Designing a minibinder against a bacterial DUF3052 domain-containing protein

The site on this bacterial DUF3052 domain-containing protein poses a mixed chemical problem. Its strands present valines and a tyrosine among lysines and an aspartate, with more charged residues in the neighboring helix and loops. A binder must cover the nonpolar surface while compensating any charges it shields from water. Every structure and binding outcome here comes from computational prediction, and none from an experiment.

Target sequence: MAGYSGKSLGDKLGLKAGMKVYFKNLPEEVQKELKEHIKEIKIVKTVKGTLDYLHVFEKETKELKKQFPKLVENLAEKGMIWISWPKGSSKVPTDLNENIVREIGLELGIVDVKVCAVSEIWSGLKFYKRKK

Starting binder, 75 residues: VNLDEIDLDFSRYEDDELEYLSDRFYDYYKKKGIRRAVATYRRLFGDAFDEAAFREAFRRGKDEHFELFRRFALQ

A model of the two together, with the target as the first chain:
């Protein structure tokens, strides 16, 4: 579903009804923008099993490198991972940027397919599994 | 990152995702050279790949490259 002037945030992120979804550190402003999609998804609190959508918000490369392999291990074959980090303009301290996030993902055998603003503060990079 | 070895499932990507990938490959191969692109695209696209059409589109620019990249991906 698309609006006449653009898609909702949930649509841009690829959230769909019925997905098993994991969020980590979901910012309040993002949760507000996703409120209609949240009503129709199955949010899980742990990274276990096979998940359709995983989205983590991180500020530190060390923390992202520690967590990212588990996200990939629990990603459904046709699922997606979003990694979000603070924009440079946000003035939120971070050692992450798009290139660093991309390199970590590619080293884990997944591929980036989309970049977008998630909020005024946060950027996001979307990954799919590769054909192996 | 070495795009020469990546495998992709083009059947699942939305148009904006195909354009994102196309632009990434275009920028990568403008730096690495068209011969490496030909080798990679022959592997990725198989019989859908048309080398002469690709070389012309790649020379013309990013938009022409995407139009052809998309066509190869959707076959």
């Amino acid at each position: 579903m698309a609006g006449y002037s653009g898609k909702s945030l949930g649509d841009k992120l690829g959230l769909k009804a019925g997905m098993k979804v994991y969020f980590k550190n979901l910012p309040e402003e993002v949760q507000k923008e996703l409120k209609e999609h949240i009503k129709e998804i199955k949010i899980v609190k742990t990274v276990k099993g096979t998940l359709d959508y995983l989205h983590v918000f991180e500020k530190e490369t060390k923390e992202l490198k520690k967590q990212f392999p588990k996200l990939v291990e629990n990603l459904a074959e046709k699922g997606m991972i979003w990694i979000s980090w603070p924009k440079g303009s946000s003035k939120v301290p971070t050692d992450l940027n798009e290139n660093i996030v991309r390199e970590i993902g590619l080293e884990l055998g997944i591929v980036d397919v989309k970049v977008c603003a998630v909020s005024e503060i946060w950027s996001g990079l979307k990954f799919y599994k590769r054909k192996k | 990152v070495n795009l020469d070895e990546i495998d992709l499932d083009f059947s699942r990507y939305e148009d904006d995702e195909l354009e994102y990938l196309s632009d990434r490959f275009y920028d990568y191969y403008k730096k690495k050279g068209i011969r490496r692109a030909v080798a990679t695209y022959r592997r990725l696209f198989g019989d859908a790949f048309d080398e002469a059409a690709f070389r012309e589109a790649f020379r013309r620019g990013k938009d022409e490259h995407f139009e052809l990249f998309r066509r190869f991906a959707l076959q």

Substitutions are always in the binder. Each mutant is built from, and compared with, the best design so far, called the reference.

1. R12M changes a loop arginine that hydrogen-bonds to the backbone of target E77, K78 and G79 and lies against K78 and Y128. Introducing it raises the binder's predicted affinity, and the mutant becomes the reference. Methionine keeps the packing without the hydrogen bonds, while binder D9 loses contact with target K131 and binder E17 with target Y128. Removing a positive charge beside a lysine may outweigh these losses.

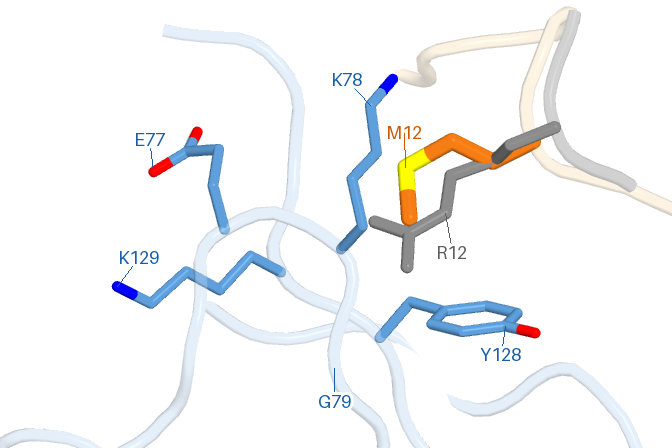
R12M near target E77, K78, G79 and Y128, with the old side chain gray, the new one orange and target residues blue. The close-ups each come from a single predicted structure, whose polar contacts are dashed; the discussion ignores those that don't recur across predictions.

2. L8F+E17K alters a loop leucine resting on target V111 and a first-helix glutamate that touches target V113 and K114 and forms a salt bridge with K126. When the pair is modeled, the complex is strongly destabilized. No reliable binding arrangement emerges. Reversing a charge beside two target lysines is a plausible cause, although the phenylalanine's effect cannot be separated from it.

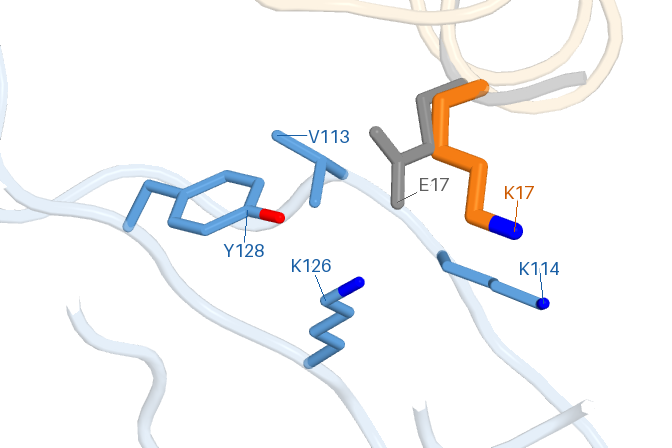
E17K, overlaid on the reference pose, with target V113, K114, K126 and Y128.

3. Y20W replaces a helix tyrosine that hydrogen-bonds to target R102 and D112 and lies along the strand from D112 to V115. It seems from the prediction to be highly unfavorable to binding. The binder can no longer be placed with confidence. Tryptophan is bulkier and lacks the hydroxyl, so aromatic character alone is probably insufficient here.

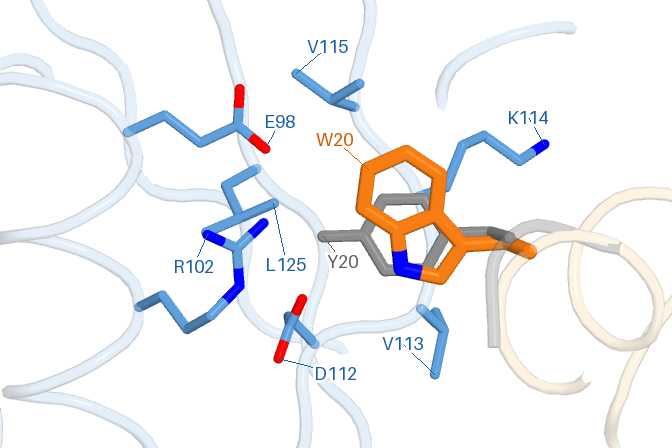
Y20W among target R102, D112, V113, K114 and V115.

4. D7Y changes a loop aspartate that rests against target K131. Following this substitution, the target is expected to be bound about as well as by the reference, which is retained. Tyrosine touches the same lysine, and binder D9 regains contact with it, but the ring apparently adds little.

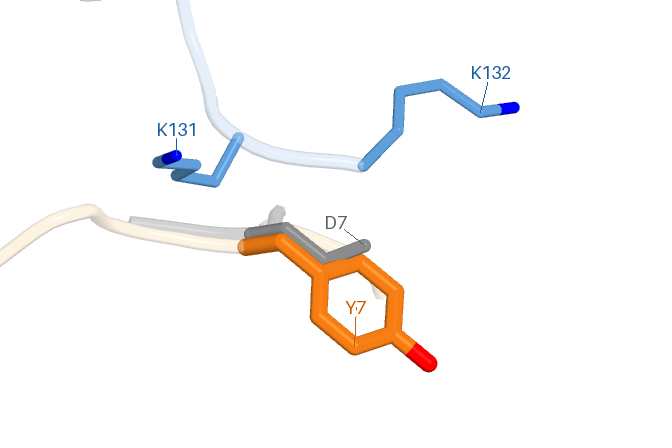
D7Y beside target K131 and K132.

5. D7N turns that same aspartate, next to target K131, into a neutral amide. Checked in silico, it looks like an upgrade, and it joins R12M in the reference. N7 keeps the packing and gains a backbone-to-backbone hydrogen bond with target K131, which binder D9 also touches again. Since tyrosine removed the charge without benefit, asparagine may help by favoring a loop shape that lets the backbones pair.

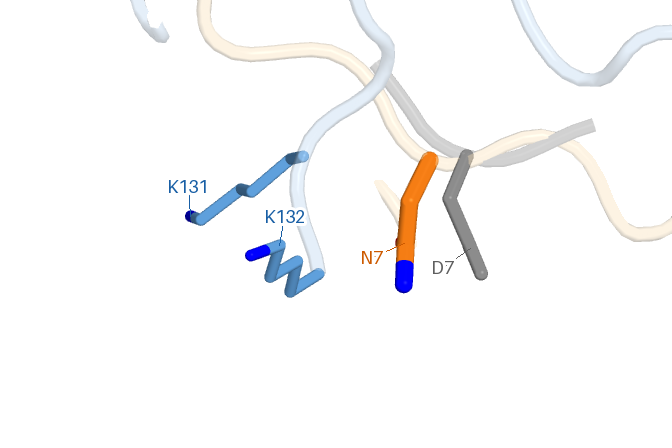
D7N beside target K131 and K132.

6. I6A+R24Y changes a loop isoleucine touching target V111 and R130, and a helix arginine that pairs with target D112 while lying against the like-charged R102. Introducing both sharply lowers predicted affinity. The model finds no dependable pose. Lost nonpolar bulk and a lost salt bridge could each contribute.

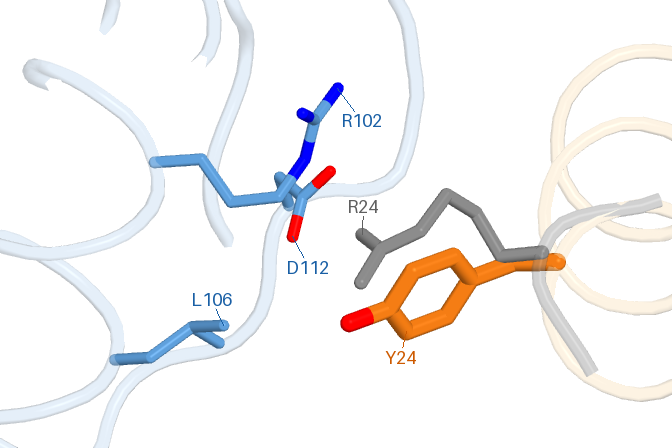
R24Y with target R102, L106 and D112.

7. E17Q+L21M alters the glutamate paired with target K126 and a helix leucine, both of which touch target V113. When they are modeled, the complex is greatly destabilized. Q17 hydrogen-bonds to target Y128 but has no salt bridge, and M21 reaches target V111 as well as V113. The added contacts may be poor compensation for the charge pair, though methionine could carry its own cost.

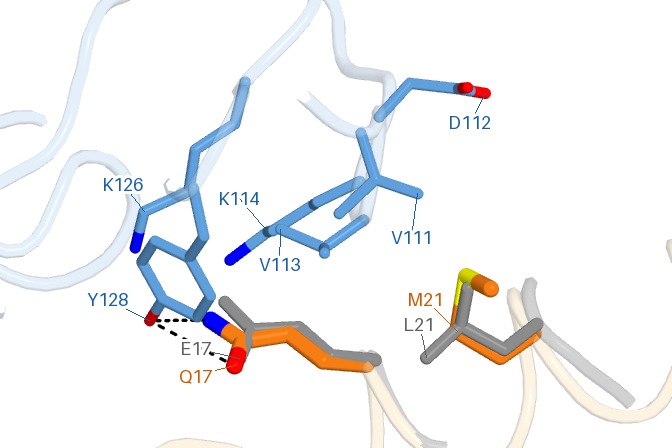
E17Q+L21M with target V111, V113, K126 and Y128.

8. M12V+Y20M replaces the methionine against target K78 and Y128 and the tyrosine bonded to target R102 and D112. In the model, the combination seems very unfavorable to binding. V12 keeps its neighbors and adds a backbone hydrogen bond to target Y128, whereas M20 touches only target K114. Binder I6 also leaves target V111. Losing the tyrosine's network is the likeliest explanation, although it is not tested separately.

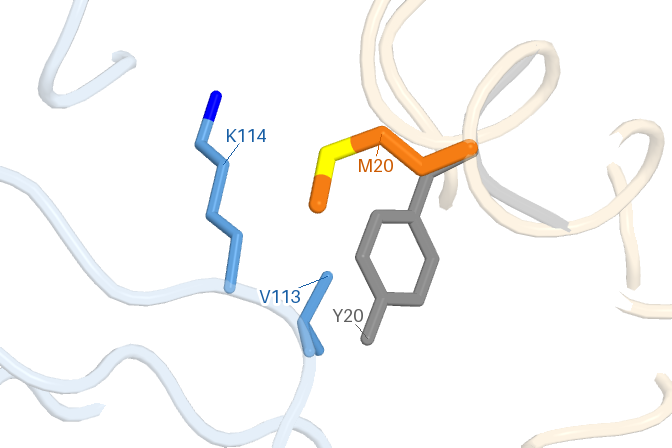
Y20M near target V113 and K114, with the old binder overlaid on the new pose.

9. L8T+Y13I changes the leucine on target V111 and a loop tyrosine covering target V113 and Y128. Following these substitutions, the target is predicted to be bound far more weakly than by the reference. T8 only grazes target V111 and K131, and I13 keeps target Y128 but loses V113. Binder I6 also parts from target R130. The smaller side chains probably leave the nonpolar patch poorly covered.

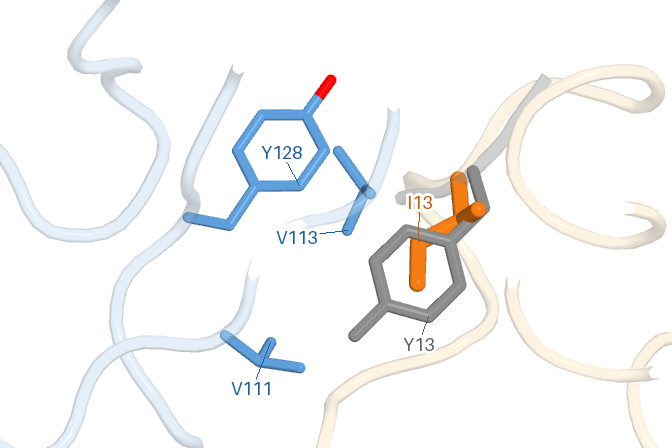
Y13I with target V111, V113 and Y128.

10. A39R changes a second-helix alanine that has no persistent contact with the target. Checked in silico, it looks like a wash and is not kept. Arginine finds no lasting partner either, as fits a position outside the interface.

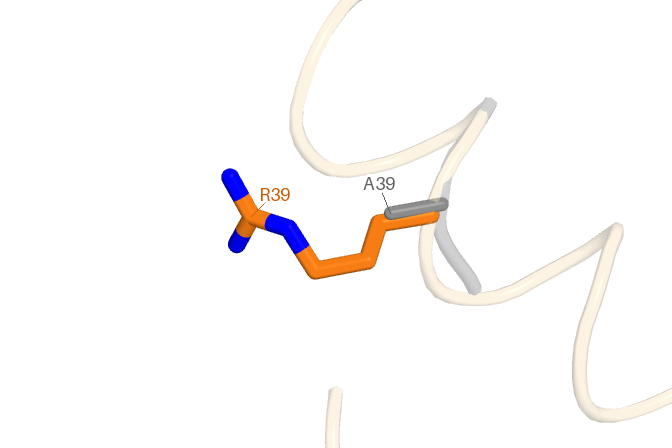
A39R, with no target residue close enough to be drawn.

11. D9E lengthens a loop aspartate that touches target K131. Introducing it leaves predicted affinity about the same, so the reference stands. Glutamate merely brushes that lysine, and binder E17 loses its packing against target K114, suggesting that neither contact counts for much.

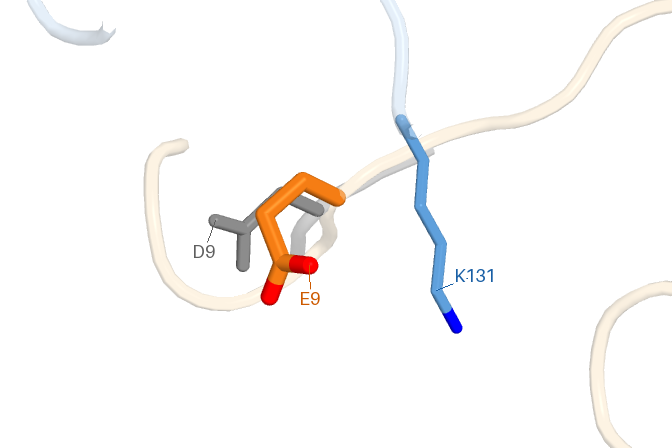
D9E beside target K131.

12. L8Y+L21V enlarges the leucine on target V111 and shortens the one on target V113. When the pair is modeled, the complex is stabilized, and both substitutions enter the reference alongside R12M and D7N. Y8 still rests on target V111, while V21 only skims target D112 and V113. Binder E17 regains its packing and hydrogen bond with target Y128, and binder D16 settles against target K114. The helix may be better seated, but this mutant alone cannot assign the credit.

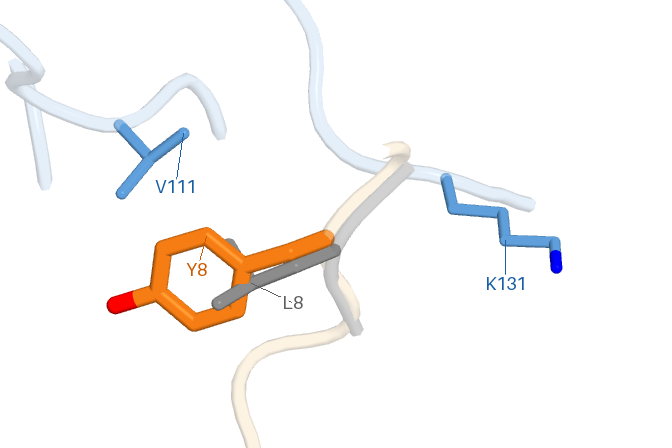
L8Y with target V111 and K131.

13. R24Y, now alone, replaces the arginine that pairs with target D112 beside R102. In the reference, it seems unfavorable to predicted binding. Tyrosine still touches target R102 and removes the like-charge pairing, but it gives up the salt bridge, which apparently matters more. The penalty is milder than in mutant 6, hinting that I6A did harm there, although the backgrounds differ.

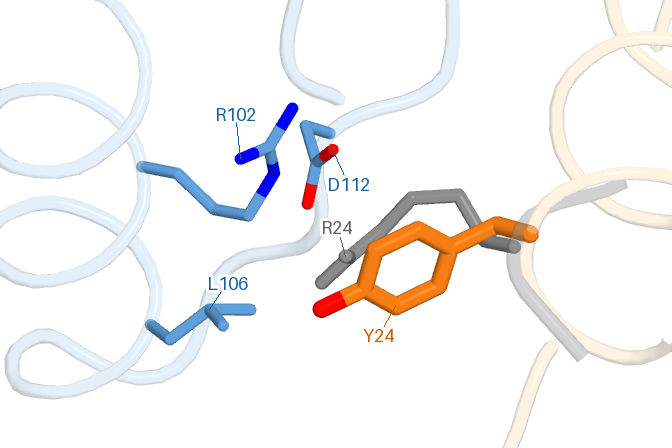
R24Y near target R102, L106 and D112.

14. Y13S+D16P changes the tyrosine over target V113 and Y128 and a helix aspartate salt-bridged to target K114. Following these substitutions, the target is expected to be bound much less well. No trustworthy pose remains to inspect. Serine lacks the ring, while proline removes a charge and may distort the helix, so several causes are possible.

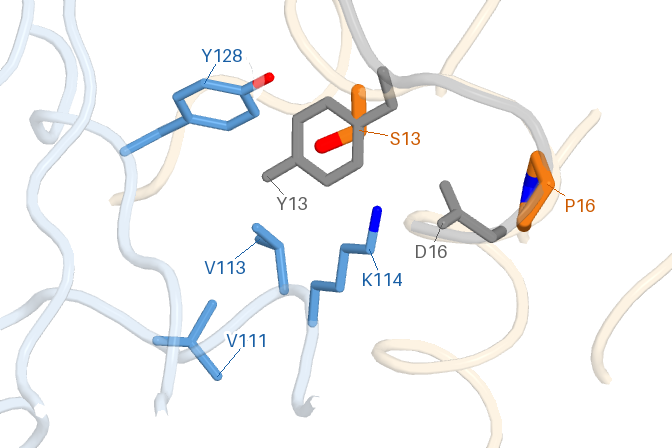
Y13S+D16P with target V111, V113, K114 and Y128.

15. D16E+R24S alters the binder's salt-bridge partners for target K114 and D112, respectively. Checked in silico, it looks like a downgrade. E16 preserves its bridge, but S24 makes no lasting target contact, and binder E17 slips off target K114. Together with mutant 13, this points to the missing arginine, without proving that glutamate is harmless.

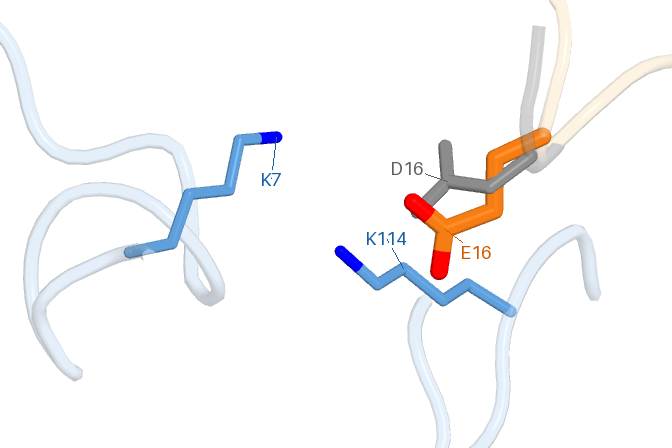
D16E with target K7 and K114.

16. E17W+R24K replaces the glutamate that engages target K126 and Y128 and the arginine paired with target D112. Introducing them greatly lowers computed affinity. The binder's placement becomes uncertain. Lysine at least preserves its position's charge, so suspicion falls more heavily on the bulky, neutral tryptophan.

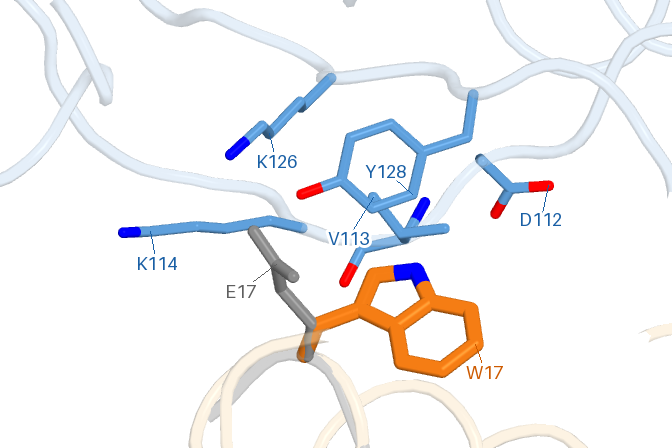
E17W, overlaid on the reference pose, with target V113, K114, K126 and Y128.

17. Y8L returns the tyrosine on target V111 to the original leucine, leaving binder V21 in place. The reversal seems strongly unfavorable to modeled binding. Leucine still touches target V111, binder D9 gains a salt bridge with target K78, and binder V21 meets target V113, so the contacts do not explain the drop. The comparison does isolate Y8 as important when position 21 is valine.

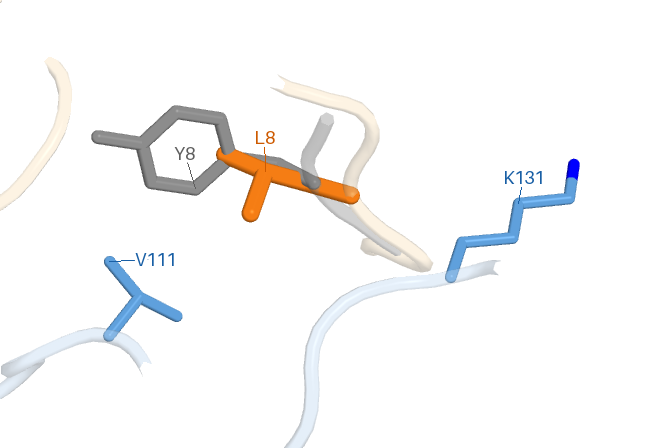
Y8L with target V111 and K131.

18. Y8R+E17Q changes the tyrosine on target V111 and the glutamate bridging to target K126. Following both, the target is predicted to be bound far worse than by the reference. No convincing complex is found. Placing a positive charge on a valine near basic residues could hurt, as could neutralizing the glutamate, a change shared with mutant 7.

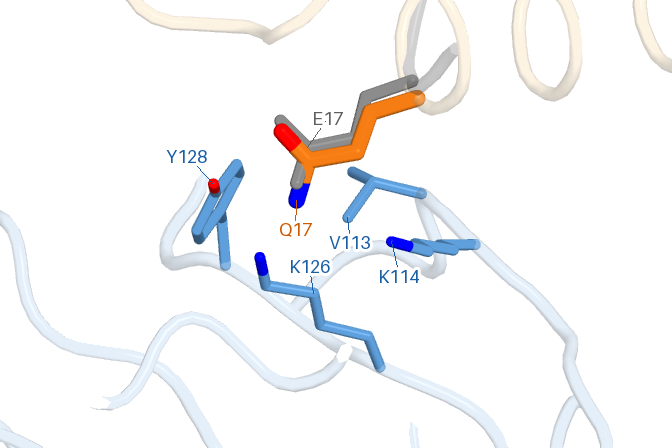
E17Q, overlaid on the reference pose, with target V113, K114, K126 and Y128.

19. D16K reverses the charge of the aspartate paired with target K114. Checked in silico, it looks like a step down. K16 has no steady target partner, and binder E17 also loses contact with target K114. The lost salt bridge, perhaps with repulsion between the lysines, is the likely cost.

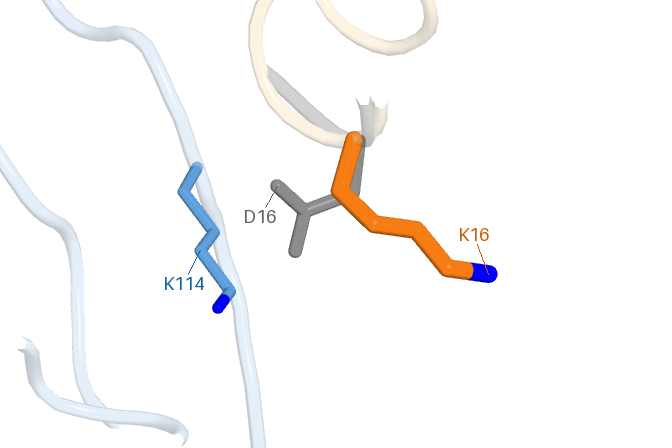
D16K beside target K114.

The best design overall is mutant 12, which carries D7N+L8Y+R12M+L21V relative to the start. It is predicted to bind far better than the starting binder, and its interface is modeled with confidence.

Final binder: VNLDEINYDFSMYEDDELEYVSDRFYDYYKKKGIRRAVATYRRLFGDAFDEAAFREAFRRGKDEHFELFRRFALQ

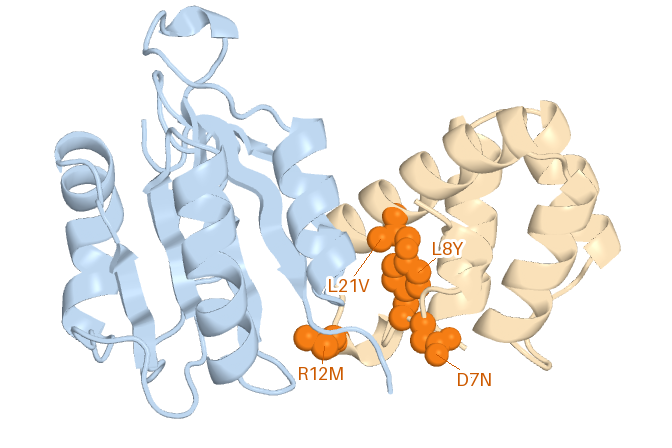
The whole final complex, with the target pale blue, the binder pale orange and the side chains of D7N+L8Y+R12M+L21V as orange spheres.

The predictions favor a binder whose first helix matches the charges along the target's strands: glutamate at 17 for target K126, an acidic residue at 16 for target K114, and arginine at 24 for target D112. Among them, position 20 does best as tyrosine, which combines strand packing with hydrogen bonds to target R102 and D112. The evidence for E17 is consistent but comes entirely from double mutants.

In the binder's loop, the predictions favor asparagine at 7 beside target K131, tyrosine at 8 on target V111 (tested with valine at 21), and methionine over arginine at 12 beside target K78. Binder I6 and Y13 also appear worth keeping for their nonpolar bulk, though neither is changed alone. Positions 9 and 39 each tolerate the one substitution tried. The changes to avoid, on these predictions, are placing lysine opposite the target's lysines, giving up the helix's salt bridges, shrinking the rings at 8 and 13, and exchanging Y20 for a side chain that offers bulk without its hydroxyl.